# Mutating a nanobody against an ATP synthase delta/epsilon subunit domain

The target was the ATP synthase F1 complex delta/epsilon subunit N-terminal domain-containing protein from Boudabousia.

Target sequence: MSMHASVVSRTETLFDGECSAVVVPASSGQLGILPGHEPLIGVLGKGTLKITTGTDELMFEIGDGIFSVDDDLVTIACQSGKAA

Starting nanobody (VHH) sequence: QVQLVESGGGLVQAGGSLRLACIASGRLPGIKFYAWFRQAPGKEREFVAAISVAGGSAYYGESVKGRFTISRDNAKNTVYLQMNRLKPEDTAVYFCAAVKRVRRASSRPGSDMFWGQGTQVTVSS

Predicted starting complex, target first:
């Protein structure tokens, strides 16, 4: 089972590929997203984004923004970010 | 692909109001939401508000909740930001953004983000 994650900022795409899980730093708290997740839009807080790709985990320090999930496409639209 | 043009910025006294507009053009089908971000001198760009295209749900950053309202006129492809009870801390360049579902070479779609050039808002004390 897989999803597609796109992590985009003002100046670059930080990640764009398949994944099995994403943990977002939502403003209300940490939120895990897995394949089949219901449609959702939420506000990001500053924090750590985790993307699981097979057996690897990728981490990004991201700033404020918005996220969405629908049809197993996770979108992270943030003001800034970098690999941790 | 997607062009965004902001307008409505200017100089206003604290306590006042401004209404920003963002006109979208180009290949608009597939846009999931529009957003406003802002950047004050010497600070990081800050999320302000977003509105979903489907359903029109609005989302706000903590610093503007209760004072700012995002809305959209679908017929005019225009997103508005009504800014009330403005404070000197709201002084910034305000940028419109759109996030669009796009086809990739892979079997799954991804997302791209498009930005306007920004409009200056200055709130004097």

The site lay mostly on the target's strands, where hydrophobic V8, I41, V43, I66, L73 and A77 sat among polar S6, S68 and T75 and acidic D16, D64 and D70. The nanobody covered it with all three CDR loops and several framework residues. Numbering is sequential along each chain and follows no antibody scheme.

All structures and binding changes here were computed, and none was measured. Each step mutated the baseline, meaning the best design up to that point.

## Step 1: Y59W+R101F

The Y59W+R101F variant was predicted to lose affinity. In CDR2, Y59 had rested against target I41, V43 and I66, whereas the larger tryptophan reached only I41. In CDR3, F101 kept the arginine's contact with target L73 but could not replace its salt bridge to D70. Binder K32 also lost its bonds to target D70 and T75. Either mutation could have been responsible, and both were dropped.

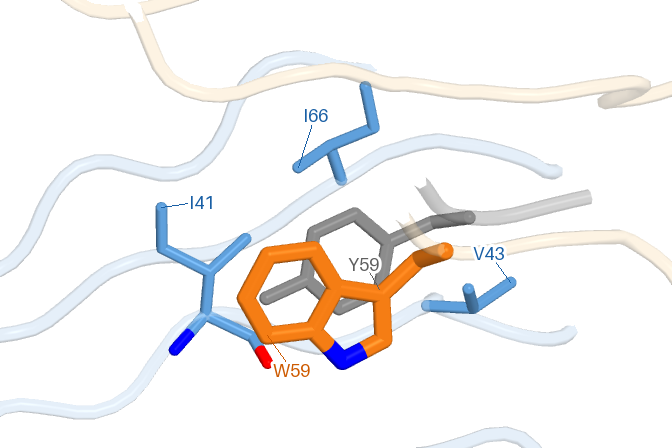
Y59W beside target I41, V43 and I66, with the old side chain in gray, the new one in orange and target residues in blue. The close-ups each come from a single predicted structure, whose polar contacts are dashed; the text counts only contacts that most of the models share.

## Step 2: G110R+M113L

The modeled complex suggested that G110R+M113L left binding about the same. In CDR3, R110 lay against target D16, which glycine had only grazed, while L113 kept methionine's contacts with target V8 and A77 and added S9. The extra contacts brought no net benefit, so the starting design remained the baseline.

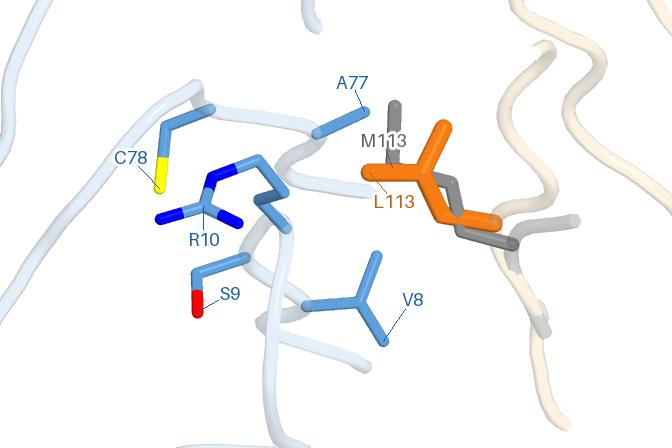
M113L with target V8, S9 and A77.

## Step 3: S111V

In the model, the S111V variant engaged the target more strongly than the baseline did. This CDR3 serine had formed hydrogen bonds to target T75 and, through backbone, to S6. Valine gave these up and fitted against V8 and T75. Binder F33 also gained contacts with target I41 and S68, and binder F47 a backbone hydrogen bond to target D64.

A small branched hydrophobe probably suited the surface beside V8 better than a hydroxyl, which must shed water to enter an interface. S111V was carried forward.

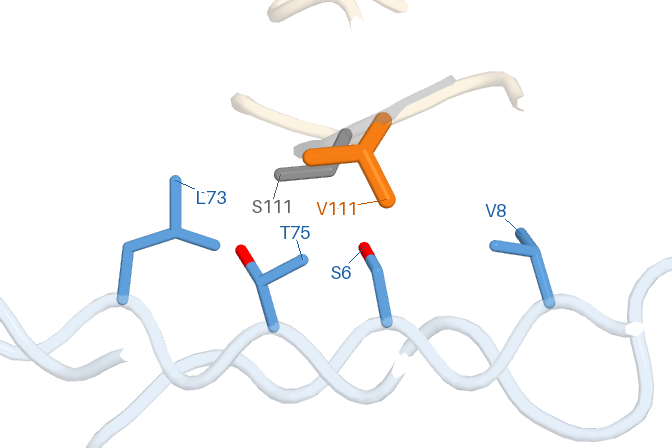
S111V among target S6, V8, L73 and T75.

## Step 4: K32R+P109D

K32R+P109D was expected to lower affinity. In CDR1, K32 had hydrogen-bonded to target S68 and T75 and paired with D70, but arginine only brushed D70. In CDR3, P109 had leaned on target L73, which aspartate hardly reached. Lost polar bonds or a charge placed near leucine could each explain the result. Neither mutation was kept.

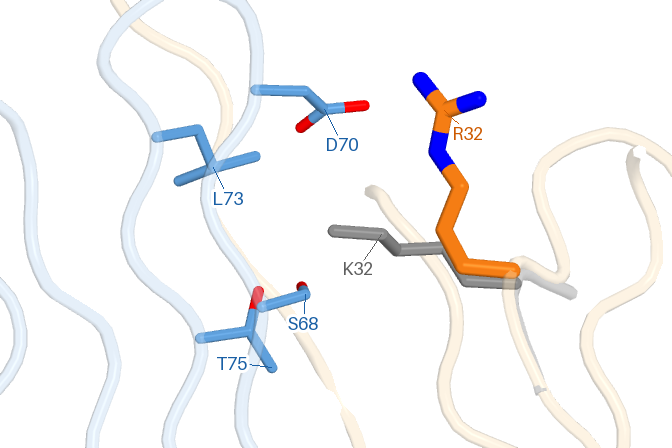
K32R near target S68, D70 and T75.

## Step 5: G110E

The modeled complex indicated that G110E loosened binding. Binder G110 had made only glancing contact with target S6 and D16, and glutamate put a negative charge close to that aspartate. Repulsion was the likely cause, though losing glycine's backbone freedom may also have mattered. The baseline stayed.

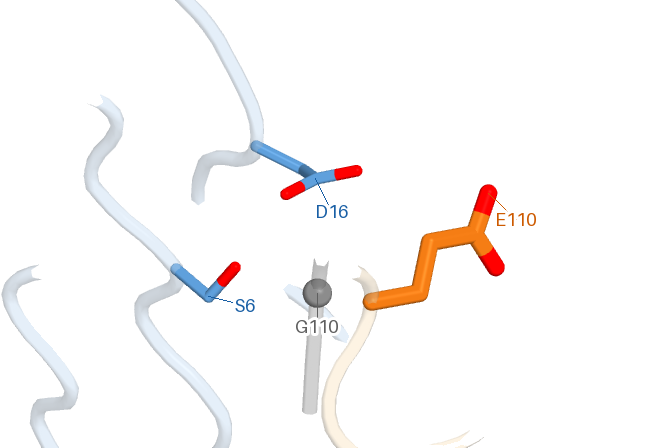
G110E beside target S6 and D16.

## Step 6: A58G+V99I

The A58G+V99I variant was computed to engage the target more strongly. Position 58 in CDR2 had no lasting target contact in either form, while CDR3 position 99 met target A77 both before and after. Elsewhere, binder F47 and A50 settled against target I66.

Isoleucine's extra carbon may have filled space over A77, or glycine may have let CDR2 adjust, but their effects were not separated. Both joined S111V in the baseline.

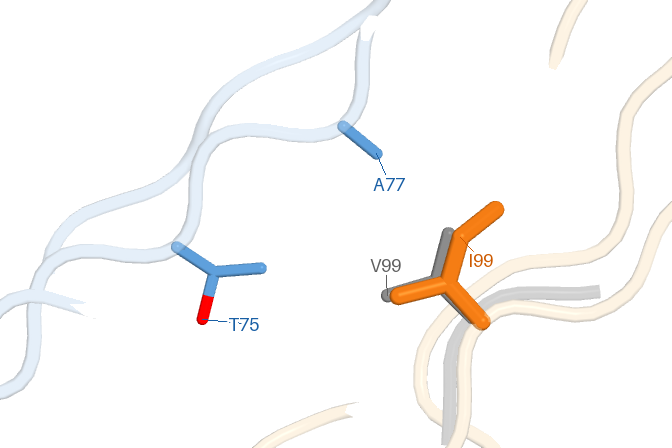
V99I with target T75 and A77.

## Step 7: R104E+M113N

The R104E+M113N variant was predicted to lose a great deal of affinity. In CDR3, R104 had formed a salt bridge with target D16, and M113 had covered target V8 and A77. The variant could not be placed reliably, so its contacts were unknown. Reversing a paired charge and making a hydrophobic contact polar were both plausible costs, and the pair was discarded.

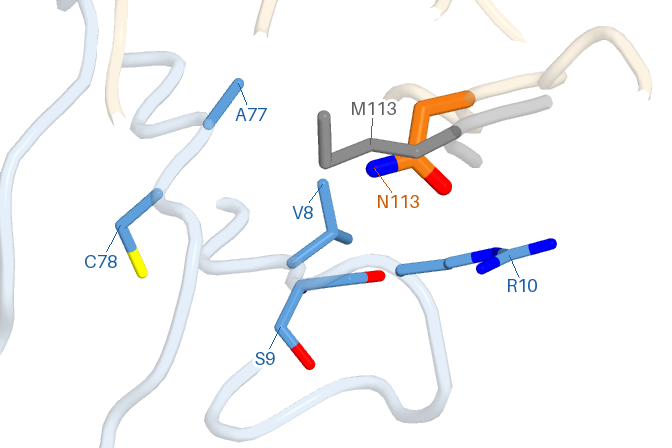
M113N with target V8, S9 and A77.

## Step 8: P29S+D112Y

Modeling suggested that P29S+D112Y did not appreciably change binding. Neither proline nor serine at CDR1 position 29 made sustained contact. In CDR3, D112 had skimmed target T13, and tyrosine found no stable partner. The salt bridge from binder R104 to target D16 disappeared, hinting that it was dispensable. The baseline was unchanged.

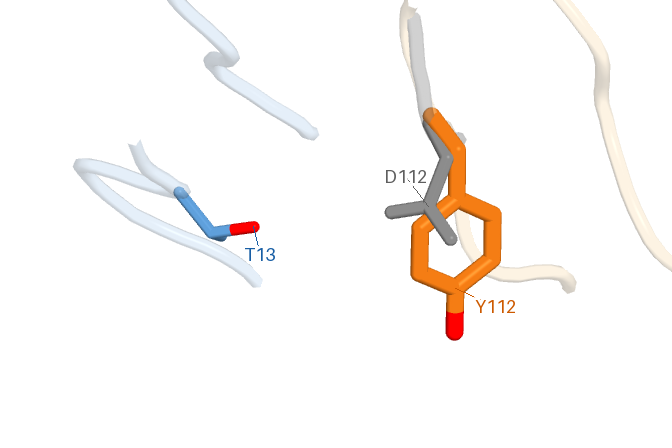
D112Y and target T13.

## Step 9: Y59I

The Y59I variant bound less strongly than the baseline in the model. The binder's tyrosine had spanned target I41 and I66, whereas isoleucine touched I41, G42 and V43 and missed I66. Binder F47 also lost its packing against target D64. Hydrophobicity alone apparently could not replace the ring's shape and reach, so Y59 stayed.

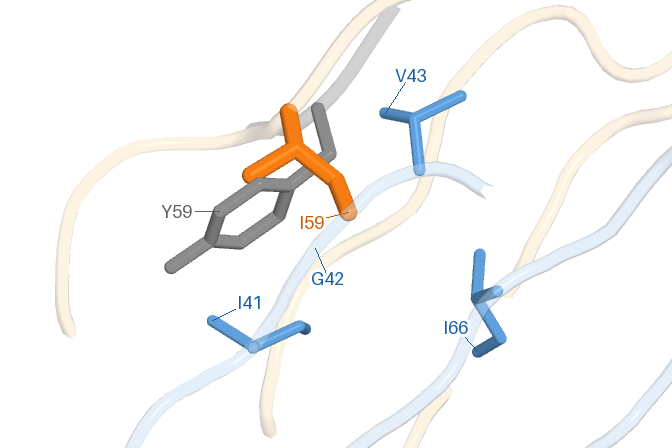
Y59I beside target I41, G42, V43 and I66.

## Step 10: I99T+M113L

I99T+M113L was expected to reduce affinity sharply. Both binder positions had packed against target A77. Afterward, the smaller, polar T99 scarcely reached it, and L113 held only target V8. Binder V111 also came away from V8, and A50 from target I66. Leucine had been tolerated alongside G110R in step 2, where it still reached A77, so uncovering that alanine was a plausible cause. Both mutations were rejected.

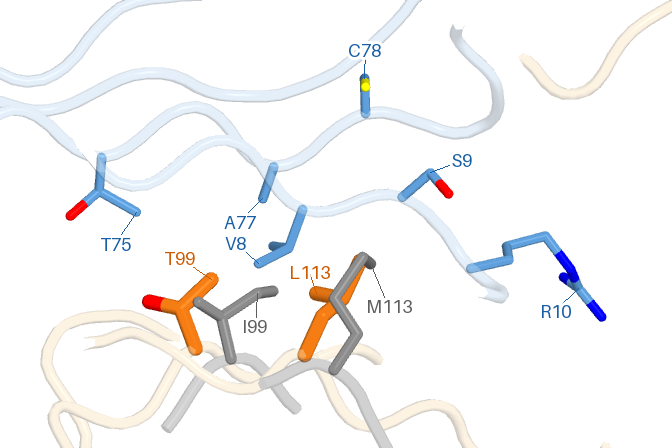
I99T and M113L around target V8, T75 and A77.

## Step 11: V111S+M113L

The modeled complex suggested that V111S+M113L greatly loosened binding. Binder S111 recovered its hydrogen bonds to target S6 and T75 but lost V8, while L113 touched V8 and S9 and left A77. Binder F47 and A50 both lost target I66.

Even a restored salt bridge from binder K32 to target D70 did not compensate. This agreed with step 3's preference for valine, although leucine may have added to the loss. The baseline stood.

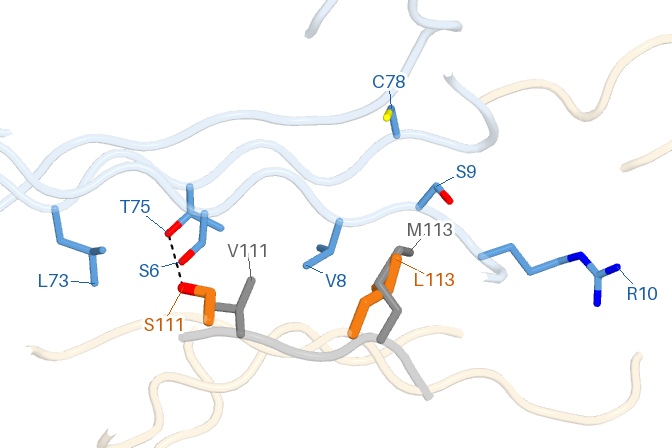
V111S and M113L near target S6, V8, S9 and T75.

## Step 12: Y59V

The Y59V variant was computed to engage the target less strongly. Like isoleucine at this CDR2 position, valine contacted target I41 and V43 but not I66. Binder K32 also lost its hydrogen bond to target T75. A short branched side chain again seemed unable to span the patch, and tyrosine was retained.

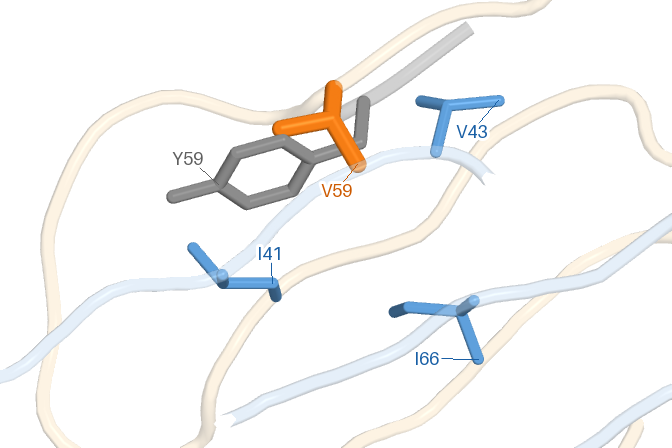
Y59V with target I41, V43 and I66.

## Step 13: F33H+I99M

A large loss of affinity was predicted for F33H+I99M. In CDR1, F33 had covered target I41, I66 and S68, while binder I99 sat on target A77. No trustworthy arrangement emerged for the variant. Histidine may have been too polar for the target's isoleucines, or flexible methionine a poor fit over A77. Neither was kept.

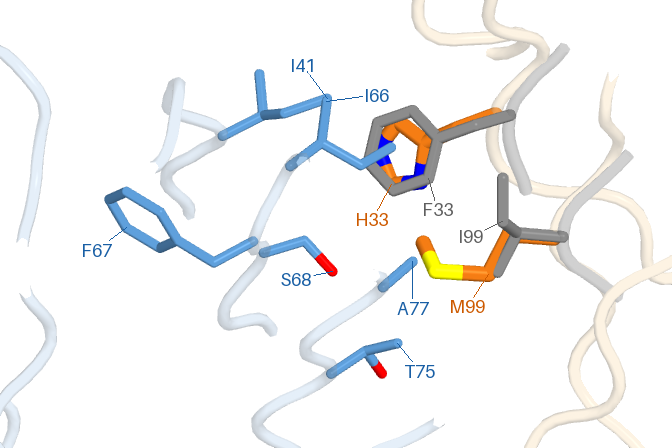
F33H and I99M with target I41, I66, S68 and A77.

## Step 14: R108Y

The model indicated that R108Y left binding essentially unchanged. Both side chains at this CDR3 position lay against target H4, and tyrosine added a hydrogen bond to target E18. That bond may have been worth little more than the bonds to water it replaced. The baseline kept R108.

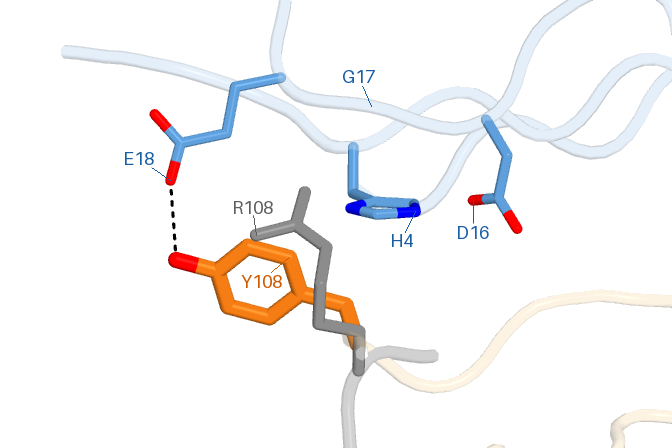
R108Y beside target H4 and E18.

## Step 15: R108N+M113K

The R108N+M113K variant engaged the target far less strongly in the model. Binder R108 had contacted target H4, and M113 target V8 and A77, but the variant's placement was too uncertain to assign contacts. As in step 7, a polar residue facing that hydrophobic patch was a reasonable suspect, though shortening residue 108 could have contributed. Both were dropped.

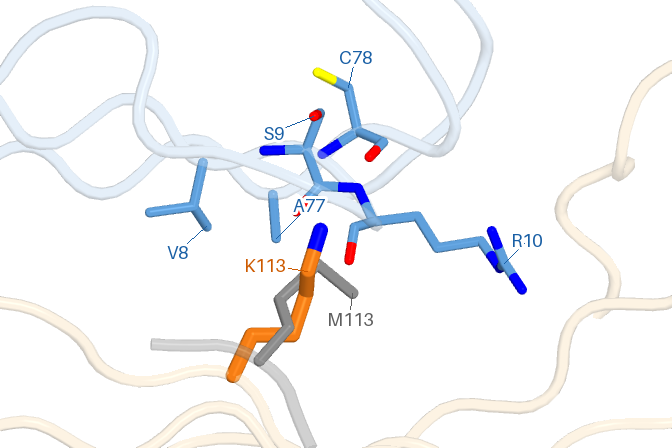
M113K with target V8, R10 and A77.

## Step 16: Y59A+R108F

Modeling suggested that Y59A+R108F weakened binding severely. Alanine at binder position 59 gave up target I41 and I66 and only grazed V43, while F108 lost target H4 without finding another partner. Removing the tyrosine ring fitted the earlier losses at 59, but its share here was not isolated. The baseline was retained.

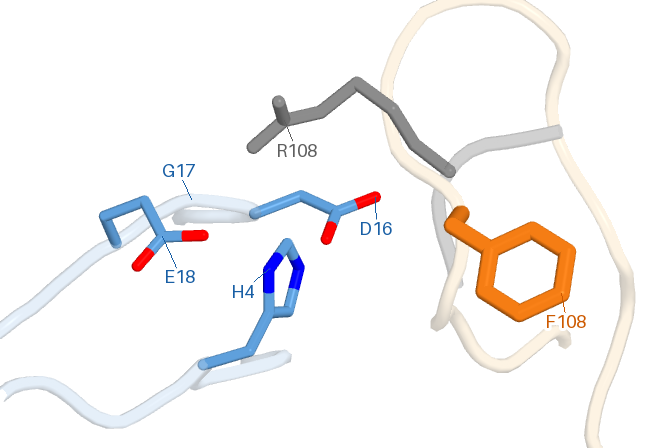
R108F with target H4, D16 and E18.

## Step 17: K32R+G110R

The K32R+G110R variant was predicted to gain affinity. In this baseline, binder K32 hydrogen-bonded to target T75, and arginine exchanged that for a salt bridge to D70. R110, like glycine, only brushed target S6 and D16. Elsewhere, binder R101 gained contact with target L73, V111 met S6, and R108 hydrogen-bonded to the backbone of D71.

Extra positive charge may have suited the region near D16. However, K32R had been part of a loss in step 4 and G110R part of a neutral result in step 2, so neither could be credited alone. Both were kept.

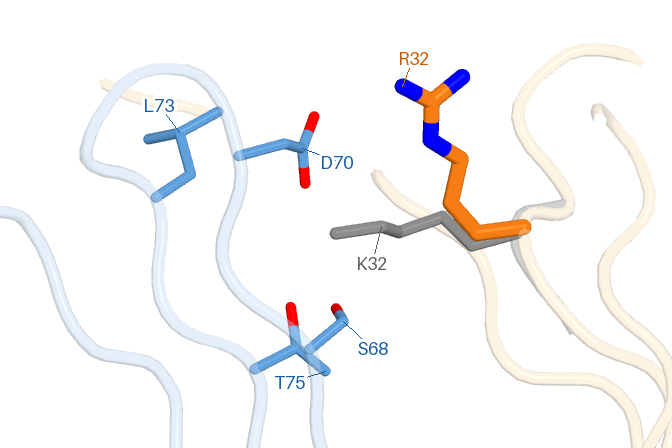
K32R among target S68, D70, L73 and T75.

## The resulting design

The best design carried K32R+A58G+V99I+G110R+S111V. It was predicted to bind far better than the starting nanobody, with a confidently modeled interface.

Final sequence: QVQLVESGGGLVQAGGSLRLACIASGRLPGIRFYAWFRQAPGKEREFVAAISVAGGSGYYGESVKGRFTISRDNAKNTVYLQMNRLKPEDTAVYFCAAIKRVRRASSRPRVDMFWGQGTQVTVSS

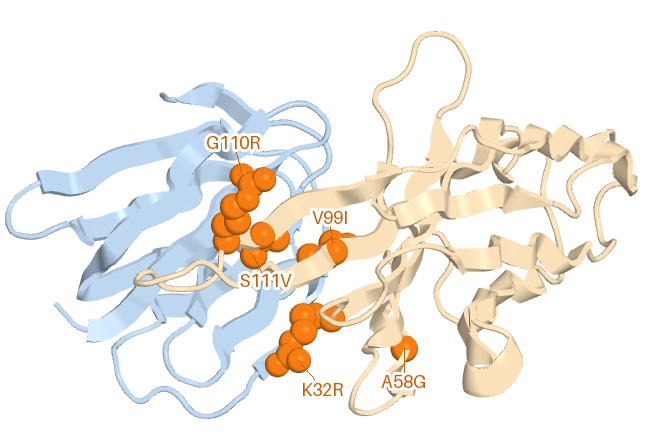
The final complex, with the target in pale blue, the binder in pale orange and side chains differing from the start as orange spheres.

## What this target wants from a binder

The predictions favored hydrophobic cover over target V8 and A77, supplied by binder I99, V111 and M113. Valine over serine at 111 was the only gain traced to a single mutation. Over target I41, V43 and I66, the favored design placed aromatic F33, F47 and Y59, helped by A50. Its framework also met target G65, Q79 and R10 through F37, E44, R45 and W115, although no framework position was varied.

Around that core, the predictions favored positive side chains near the target's acids, with binder R32 and R101 pairing with D70, and R104 and R110 near D16. Binder position 108 accepted arginine or tyrosine against target H4.

The predictions argued most directly against glutamate at binder position 110 and isoleucine or valine at 59, where every variant lacking tyrosine fared worse. They also disfavored more polar residues at 33, 99 and 113, although that evidence came entirely from paired mutations.